Substitutions in a minibinder against a Bacillota leucine-rich repeat protein

The target was a leucine-rich repeat domain-containing protein from Bacillota, possibly a single domain of the full protein.

Target sequence: MYEHGGLTELIIPANITAIGEKAFVDQHITNVTLPETLTTLGTYIFMGCPYLSRARVECATVPGFCFVSTPLRSLTLSHNVTKVCAHMINYTPIQEITYEGTLAEWAAVTKESNWDGNSSTAPGNMHKVICLDGYMQYDTETHEWTEVRE

The site lay across the target's loops, from Glu21 and Lys22, through a largely hydrophobic stretch including Tyr44, Met47, Phe65, His87 and Tyr91, to Ser119, Ser120 and Thr121. The binder was an 83-residue helical miniprotein that faced it with helices 1 and 2.

Starting binder: MRDVVDMIREVLENMRDLELSKKMIKLILNHFIPFLRRKGYYDMAEILEKFLKRLEKIKEKEELKKFIKELIEVIEKFVEENE

Backbone model:
């Protein structure tokens, strides 16, 4: 863990394949990358990290409750991501997710209940998934995601 | 409001760690109670504040499971009556 001008990046070594439940709960990190070598992930990994504003996921799955109650504003999902799990970003201020694949590839990503963190009781700000060939846009009135090709 | 019930149920279904599960329930209620007050549901907000006080005293996983089941029943009934 290194501090760089007020930033504390969590560096996960490339030889690590597993991160347990609650491994970094409430930690004072500002950004993290989940490397593609991770195959076993617990839930709640970064729950409540009070300064975690930026995350990149290169492994196949974003686990459930992963970023709950963090100030997450930037989430980038590599092309390797095939599943986004339940409640992964609830109680965050995030407005957009960047997916490094096409809209067709995003459509194939498995999405569990409330993956997008939007709820009627704690409305999130998440309204866009940016893809290589357009974006998905969320309609708060209909609760539907629609495709916009660019 | 069903998303709150669903989230609490998910904590129950995946419970392995007592303190982590308690922390998550506390977090959910701390977001839901202000929502209830903003919407004028003061009686339910007060009921849930009492649940928060009870939660702090729970020391065993099985006791927490029973508590969460009771909490789900209370909130689910409220949601059904107000949606």
């Amino acid at each position: 863990m290194y501090e760089h001008g007020g930033l504390t990046e969590l560096i996960i070594p490339a030889n690590i394949t597993a991160i347990g439940e609650k491994a970094f709960v409430d930690q004072h990190i500002t950004n993290v990358t989940l490397p593609e070598t991770l195959t076993t992930l617990g839930t709640y990994i970064f729950m409540g990290c009070p300064y975690l504003s930026r995350a990149r996921v290169e492994c196949a799955t974003v686990p459930g409750f992963c970023f709950v109650s963090t100030p997450l504003r930037s989430l980038t999902l590599s092309h390797n991501v095939t599943k986004v799990c339940a409640h992964m970003i609830n109680y965050t201020p995030i407005q957009e997710i960047t997916y490094e694949g096409t809209l067709a590839e995003w459509a194939a990503v498995t999405k569990e209940s409330n993956w997008d963190g939007n709820s009627s009781t704690a409305p999130g700000n998440m309204h866009k998934v940016i893809c290589l060939d357009g974006y998905m846009q969320y309609d708060t009135e209909t609760h539907e995601w629609t495709e916009v090709r660019e | 409001m069903r998303d709150v019930v669903d989230m609490i149920r998910e904590v129950l279904e995946n419970m392995r760690d007592l303190e982590l599960s308690k922390k998550m329930i506390k977090l959910i209620l701390n977001h839901f109670i202000p929502f209830l007050r903003r919407k004028g549901y003061y009686d339910m907000a007060e009921i849930l504040e009492k649940f928060l006080k009870r939660l702090e005293k729970i020391k065993e996983k099985e006791e927490l499971k029973k508590f969460i089941k009771e909490l789900i029943e209370v909130i689910e009934k409220f949601v059904e009556e107000n949606e």

All structures, and all judgments of whether binding rose, fell or held, were computed rather than measured. Each mutant was made from and compared with the current lead, initially the starting binder, and its substitutions were kept only where stated. Residues belong to the binder unless assigned to the target.

Mutant 1. Introduced into the current lead, p.Leu20Arg/p.Phe32Ile produced a predicted loss in binding. In helix 2, Leu20 had rested against target Glu21, Lys22 and Tyr44, and Phe32 against target Thr121. The mutant could not be placed reliably on the target. Arginine may have been repelled by target Lys22, or isoleucine may have fallen short of the ring's reach, but the effects were not separated.

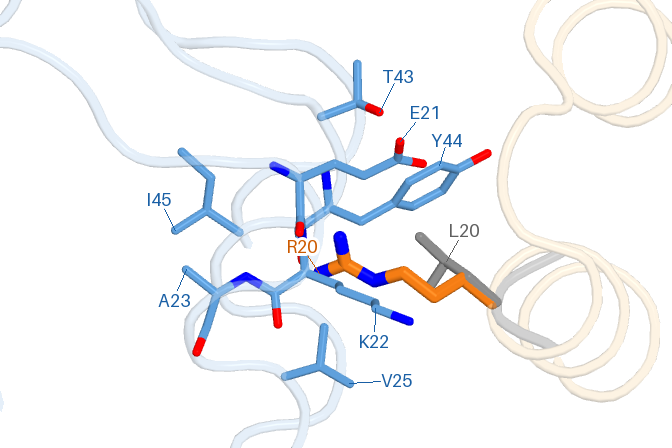
Close-up of p.Leu20Arg laid onto the earlier design's pose near target Glu21, Lys22 and Tyr44, with the old side chain gray, the new one orange and target residues blue. Here and below, any dashes link polar atoms that lie close in one sampled model; the description keeps to bonds found in a majority of the models.

Mutant 2. For p.Asn30Arg, the computed binding verdict was neutral. Neither asparagine nor arginine made a lasting contact with the target from this helix 2 position, which probably explained why the added length and charge mattered so little.

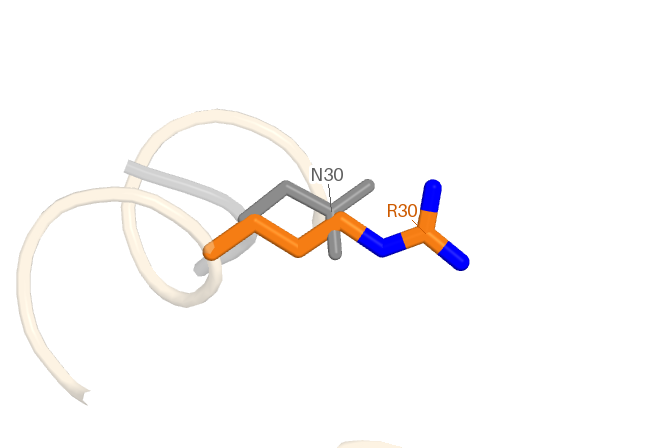
Close-up of p.Asn30Arg, with no target residue near enough to be drawn.

Mutant 3. Applied to this binder, p.Met24Phe/p.His31Phe was predicted to be highly detrimental to binding. Met24 in helix 2 had nestled among target Tyr44, Met47, Phe65 and Val68, while His31 lay against target Tyr91. No dependable binding geometry emerged. A rigid ring may not have fitted where flexible methionine did, although replacing the polar histidine could also have contributed.

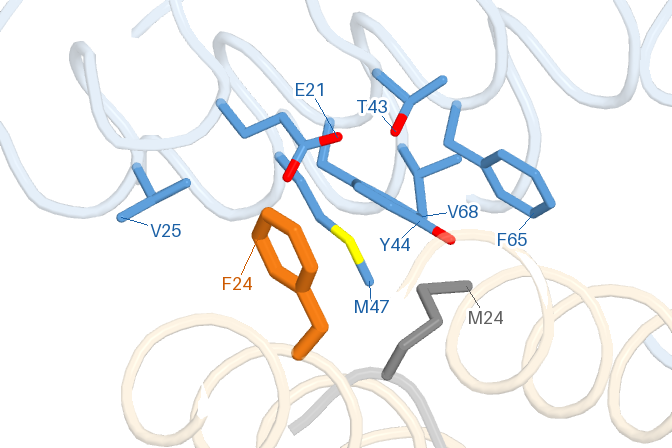
Close-up of p.Met24Phe with target Tyr44, Met47, Phe65 and Val68.

Mutant 4. Next came p.Val4Ala. It hurt predicted binding. Val4 in helix 1 had touched target Thr121, whereas alanine made no consistent contact. Met1 also lost its backbone hydrogen bond to target Ser120, and Asp3 its hold on target Ser119. Lys23 gained contact with target Val25, but the valine's bulk seemed necessary to keep the binder's N-terminus seated.

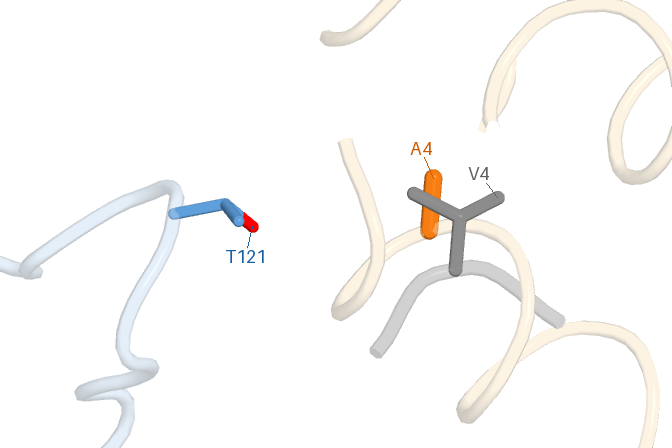
Close-up of p.Val4Ala with target Thr121.

Mutant 5. In the presence of p.Phe35Leu, modelled binding appeared greatly diminished. Phe35 in helix 2 had leaned on target Thr121, and with leucine the complex could not be modelled with confidence. Since leucine is also hydrophobic, the position probably needed the size or flat face of an aromatic ring.

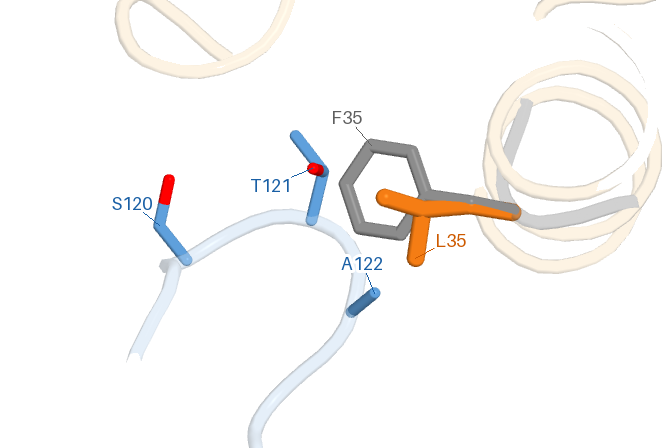
Close-up of p.Phe35Leu laid onto the earlier design's pose near target Ser120, Thr121 and Ala122.

Mutant 6. When p.Leu27Tyr/p.Phe35Asp was introduced, the predicted complex was much weaker. Leu27 in helix 2 had sat against target Ser69 and Tyr91, and Phe35 against target Thr121; the mutant had no trustworthy placement. Losing the ring at position 35 could have been enough, given mutant 5, so tyrosine at position 27 could not be judged separately.

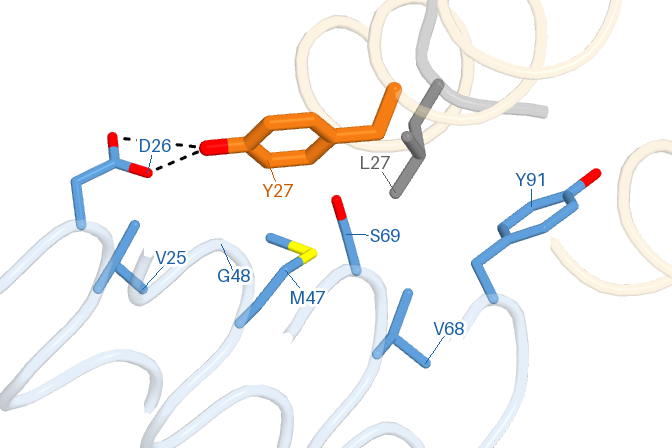
Close-up of p.Leu27Tyr with target Met47, Val68, Ser69 and Tyr91.

Mutant 7. Introduced into the current lead, p.Met7Leu produced a loss in computed binding. From helix 1, Met7 had reached target Phe65, His87, Asn90 and Tyr91. Leucine retained only target His87, and Glu10 lost touch with target Phe65. The long, unbranched methionine apparently followed this surface in a way that the shorter, forked leucine could not.

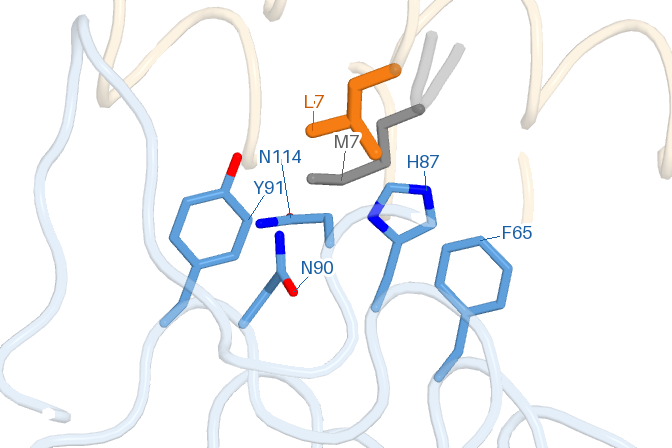
Close-up of p.Met7Leu with target Phe65, His87, Asn90 and Tyr91.

Mutant 8. For p.Leu27Ile, the predicted binding verdict was favorable. Isoleucine kept leucine's contacts with target Ser69 and Tyr91 and added target Met47. Elsewhere, Lys23 met target Val25, while Asp17 came near the like-charged target Glu21. Moving the branch closer to the backbone probably improved the hydrophobic fit without adding volume. This mutant became the current lead.

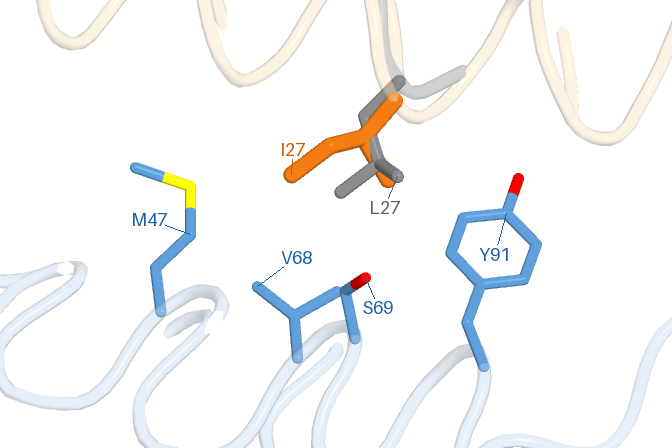
Close-up of p.Leu27Ile with target Met47, Val68, Ser69 and Tyr91.

Mutant 9. Applied to this binder, p.Leu20Val/p.Met24Ala was predicted to be beneficial for binding. Val20 kept target Glu21, Lys22 and Tyr44 but gave up target Val25 and Met47, which leucine had reached in the current lead. Ala24 kept target Tyr44 and Met47 but gave up target Phe65 and Val68. Meanwhile, Asp3 gained a hydrogen bond to target Thr121, and Asp17 a backbone hydrogen bond to target Glu21. The smaller side chains may have let helix 2 settle more comfortably, though neither could be credited alone. Both were carried forward.

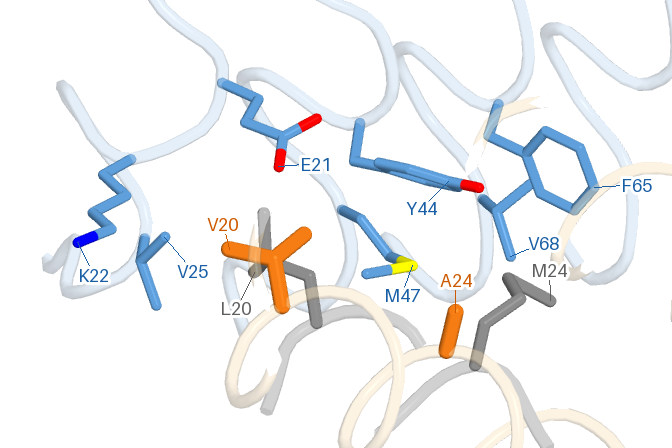
Close-up of p.Leu20Val/p.Met24Ala with target Glu21, Lys22, Tyr44, Met47, Phe65 and Val68.

Mutant 10. Next came p.His31Val. It reduced predicted binding. In the current lead, His31 both touched target Tyr91 and hydrogen-bonded to target Ser69. Valine preserved the former contact, but its side chain cannot form hydrogen bonds, which plausibly accounted for the loss.

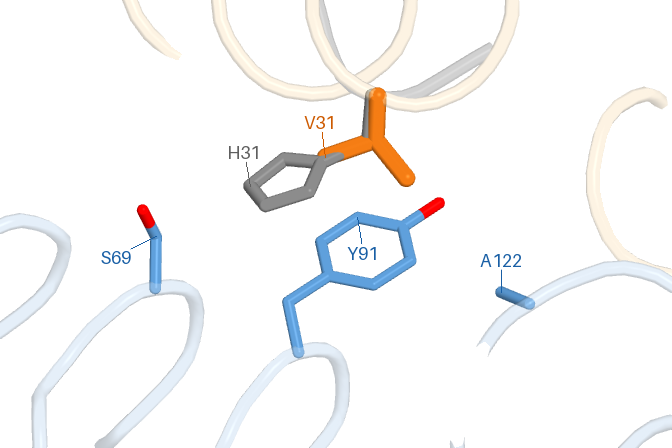
Close-up of p.His31Val with target Ser69, Tyr91 and Ala122.

Mutant 11. In the presence of p.Phe35Trp, computed binding appeared essentially unaffected. Tryptophan lay against target Thr121 just as phenylalanine had. Set beside the leucine and aspartate mutants, this suggested that an aromatic face mattered here and that a larger one added nothing. Phe35 was retained.

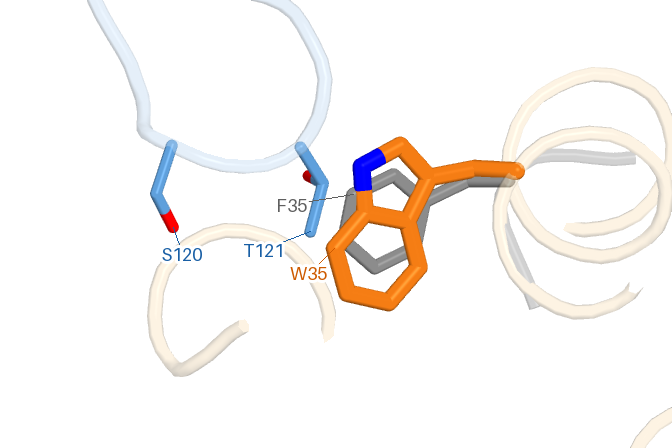
Close-up of p.Phe35Trp with target Ser120 and Thr121.

Mutant 12. When p.Asp3Leu was introduced, the modelled complex was weaker. Asp3 in helix 1 had hydrogen-bonded to target Ser119 and Thr121, whereas leucine touched target Asn114 instead. Met1 lost its backbone bond to target Ser120, and both Met1 and Val4 left target Thr121. The carboxylate probably anchored the whole N-terminus to this hydroxyl-rich loop.

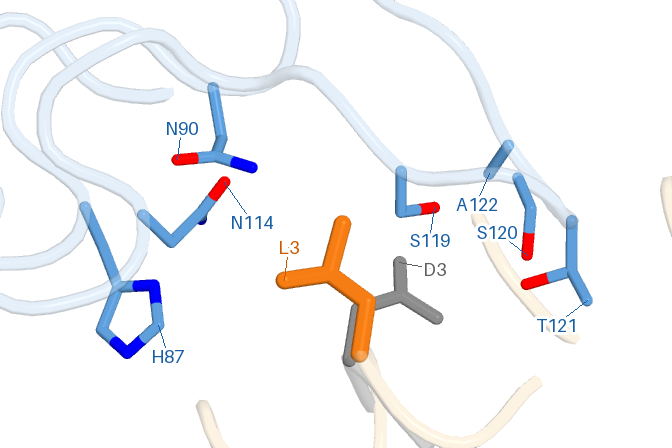
Close-up of p.Asp3Leu with target Asn114, Ser119, Ser120 and Thr121.

Mutant 13. Introduced into the current lead, p.Val11Leu/p.Lys23Met produced a predicted loss in binding. In helix 1, Leu11 kept valine's contact with target Phe65 and added target Tyr44. In helix 2, Lys23 had touched target Val25 and Met47 and hydrogen-bonded to the latter's backbone, but methionine made no stable contact. Asn14 and Arg16 found new contacts, while Asp17 lost its backbone bond to target Glu21, and Val20 and Ala24 lost some packing. Either removal of the lysine's amine or crowding by leucine could have been responsible.

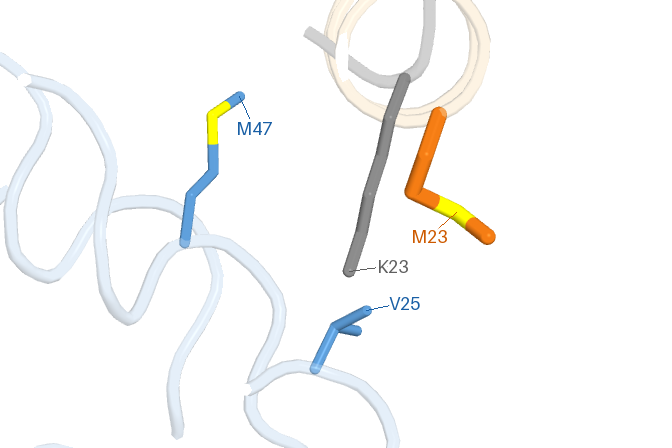
Close-up of p.Lys23Met with target Val25 and Met47.

Mutant 14. For p.Ala24Arg, the computed binding verdict was strongly unfavorable. Alanine had fitted against target Tyr44 and Met47, and the arginine mutant yielded no credible arrangement on the target. A long, charged side chain was probably hard to bury in this hydrophobic patch.

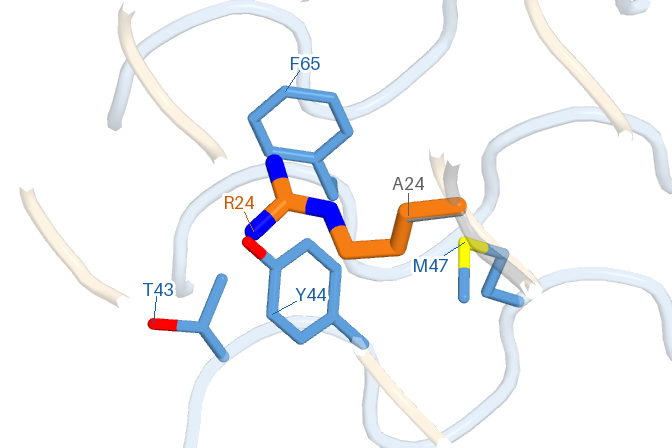
Close-up of p.Ala24Arg laid onto the earlier design's pose near target Tyr44, Met47 and Phe65.

Mutant 15. Applied to this binder, p.Lys23Arg/p.Ala24Met was predicted to be detrimental to binding. Arg23 formed a salt bridge with target Asp26 and still touched target Met47, but lacked lysine's hydrogen bond to that residue's backbone. Met24 reached beyond alanine's contacts to target Phe65, Val68 and Tyr91. Asp3 exchanged its bond to target Thr121 for one to the backbone of target Ser120, and Asp17 lost its backbone bond to target Glu21. The hydrogen bonds gained in mutant 9 were thus gone, hinting that bulk here shifted the binder, although neither substitution was isolated.

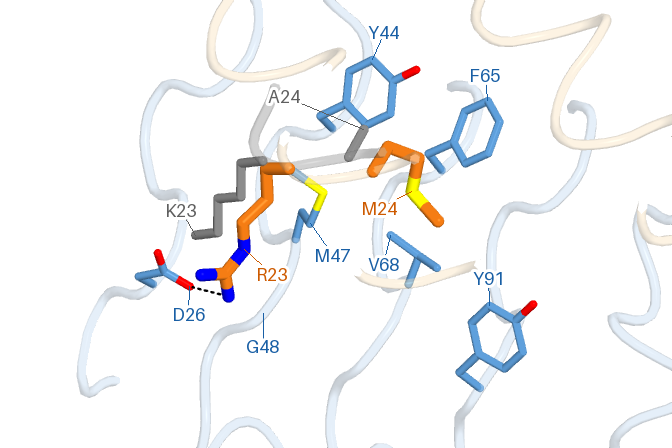
Close-up of p.Lys23Arg/p.Ala24Met with target Asp26, Tyr44, Met47, Phe65, Val68 and Tyr91.

Mutant 16. Next came p.Glu10Lys. It left predicted binding about the same. Lysine touched target Phe65 and His87 from helix 1, as glutamate had, although Asp3 lost its hydrogen bond to target Thr121. Tolerance of a charge reversal suggested that these contacts relied on the hydrocarbon part of the side chain.

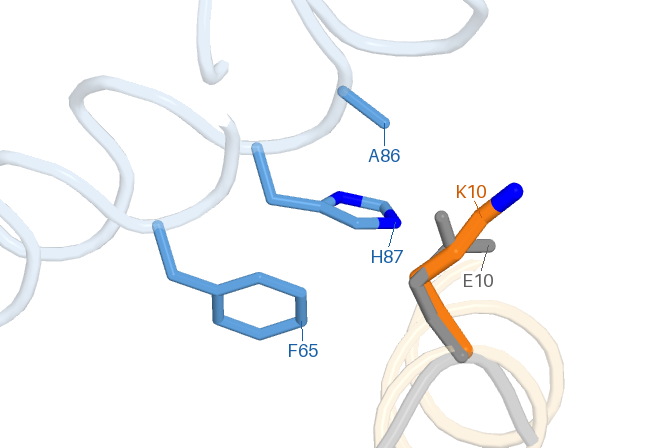
Close-up of p.Glu10Lys with target Phe65, Ala86 and His87.

Mutant 17. In the presence of p.Asp3Asn/p.Asp17Ala, modelled binding appeared diminished. Asn3 only grazed target Ala122, without aspartate's bonds to target Ser119 and Thr121, and Met1 and Val4 came away from that loop. Between the helices, Ala17 lost Asp17's salt bridge to target Lys22 and backbone bond to target Glu21. Arg16 formed a salt bridge with target Glu21 and touched target Tyr44, apparently without making up the difference. The release of the N-terminus echoed mutant 12, but either missing carboxylate could have mattered.

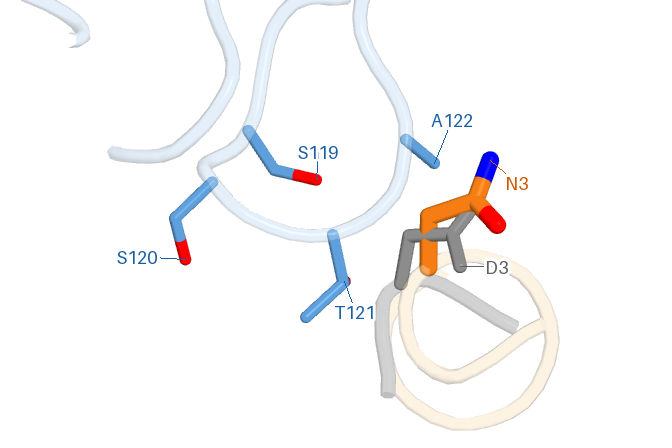
Close-up of p.Asp3Asn with target Ser119, Ser120, Thr121 and Ala122.

Mutant 18. When p.Glu10Phe was introduced, the predicted complex was tighter. Phenylalanine kept glutamate's contacts with target Phe65 and His87 and extended to target Thr43, Tyr44, Gly64 and Ala86. Ile28 also came against target Phe65. The ring probably covered a largely nonpolar surface that neither glutamate nor lysine had filled. This substitution was carried forward.

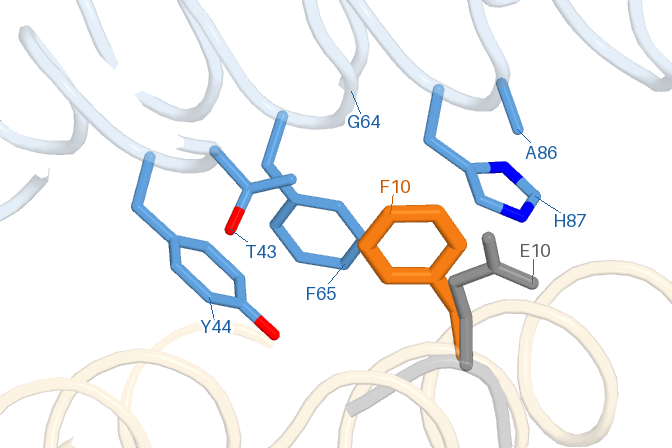
Close-up of p.Glu10Phe with target Thr43, Tyr44, Gly64, Phe65, Ala86 and His87.

The best design overall carried p.Glu10Phe/p.Leu20Val/p.Met24Ala/p.Leu27Ile. It was predicted to bind far better than the starting binder, with a confidently modelled interface.

Final binder: MRDVVDMIRFVLENMRDLEVSKKAIKIILNHFIPFLRRKGYYDMAEILEKFLKRLEKIKEKEELKKFIKELIEVIEKFVEENE

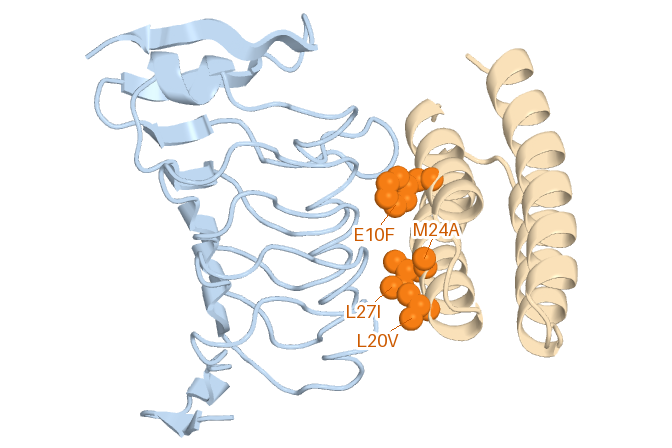
The whole final complex, with the target pale blue, the binder pale orange and side chains that differ from the start as orange spheres.

Against this target, the predictions favored a closely fitted hydrophobic center. Helix 1 did best with flexible Met7 and aromatic Phe10 around target Phe65 and His87. Helix 2 did best with the small Val20 and Ala24, tested as a pair, near target Tyr44, and with Ile27 between target Met47 and Tyr91. Around that center, the predictions favored Asp3 and Val4 at the target's Ser119 to Thr121 loop, an aromatic ring at position 35, and histidine at position 31. Asp17 beside target Lys22 and Lys23 at the backbone of target Met47 also seemed worth keeping, though they were changed only alongside other residues.

The predictions argued against leucine at positions 3, 7 or 35, alanine at position 4, valine at position 31 and arginine at position 24. Swapping charge at position 10 or adding it at position 30 offered nothing. Extra contacts alone were a poor guide, since larger side chains could touch more of the target while the binder lost hydrogen bonds elsewhere.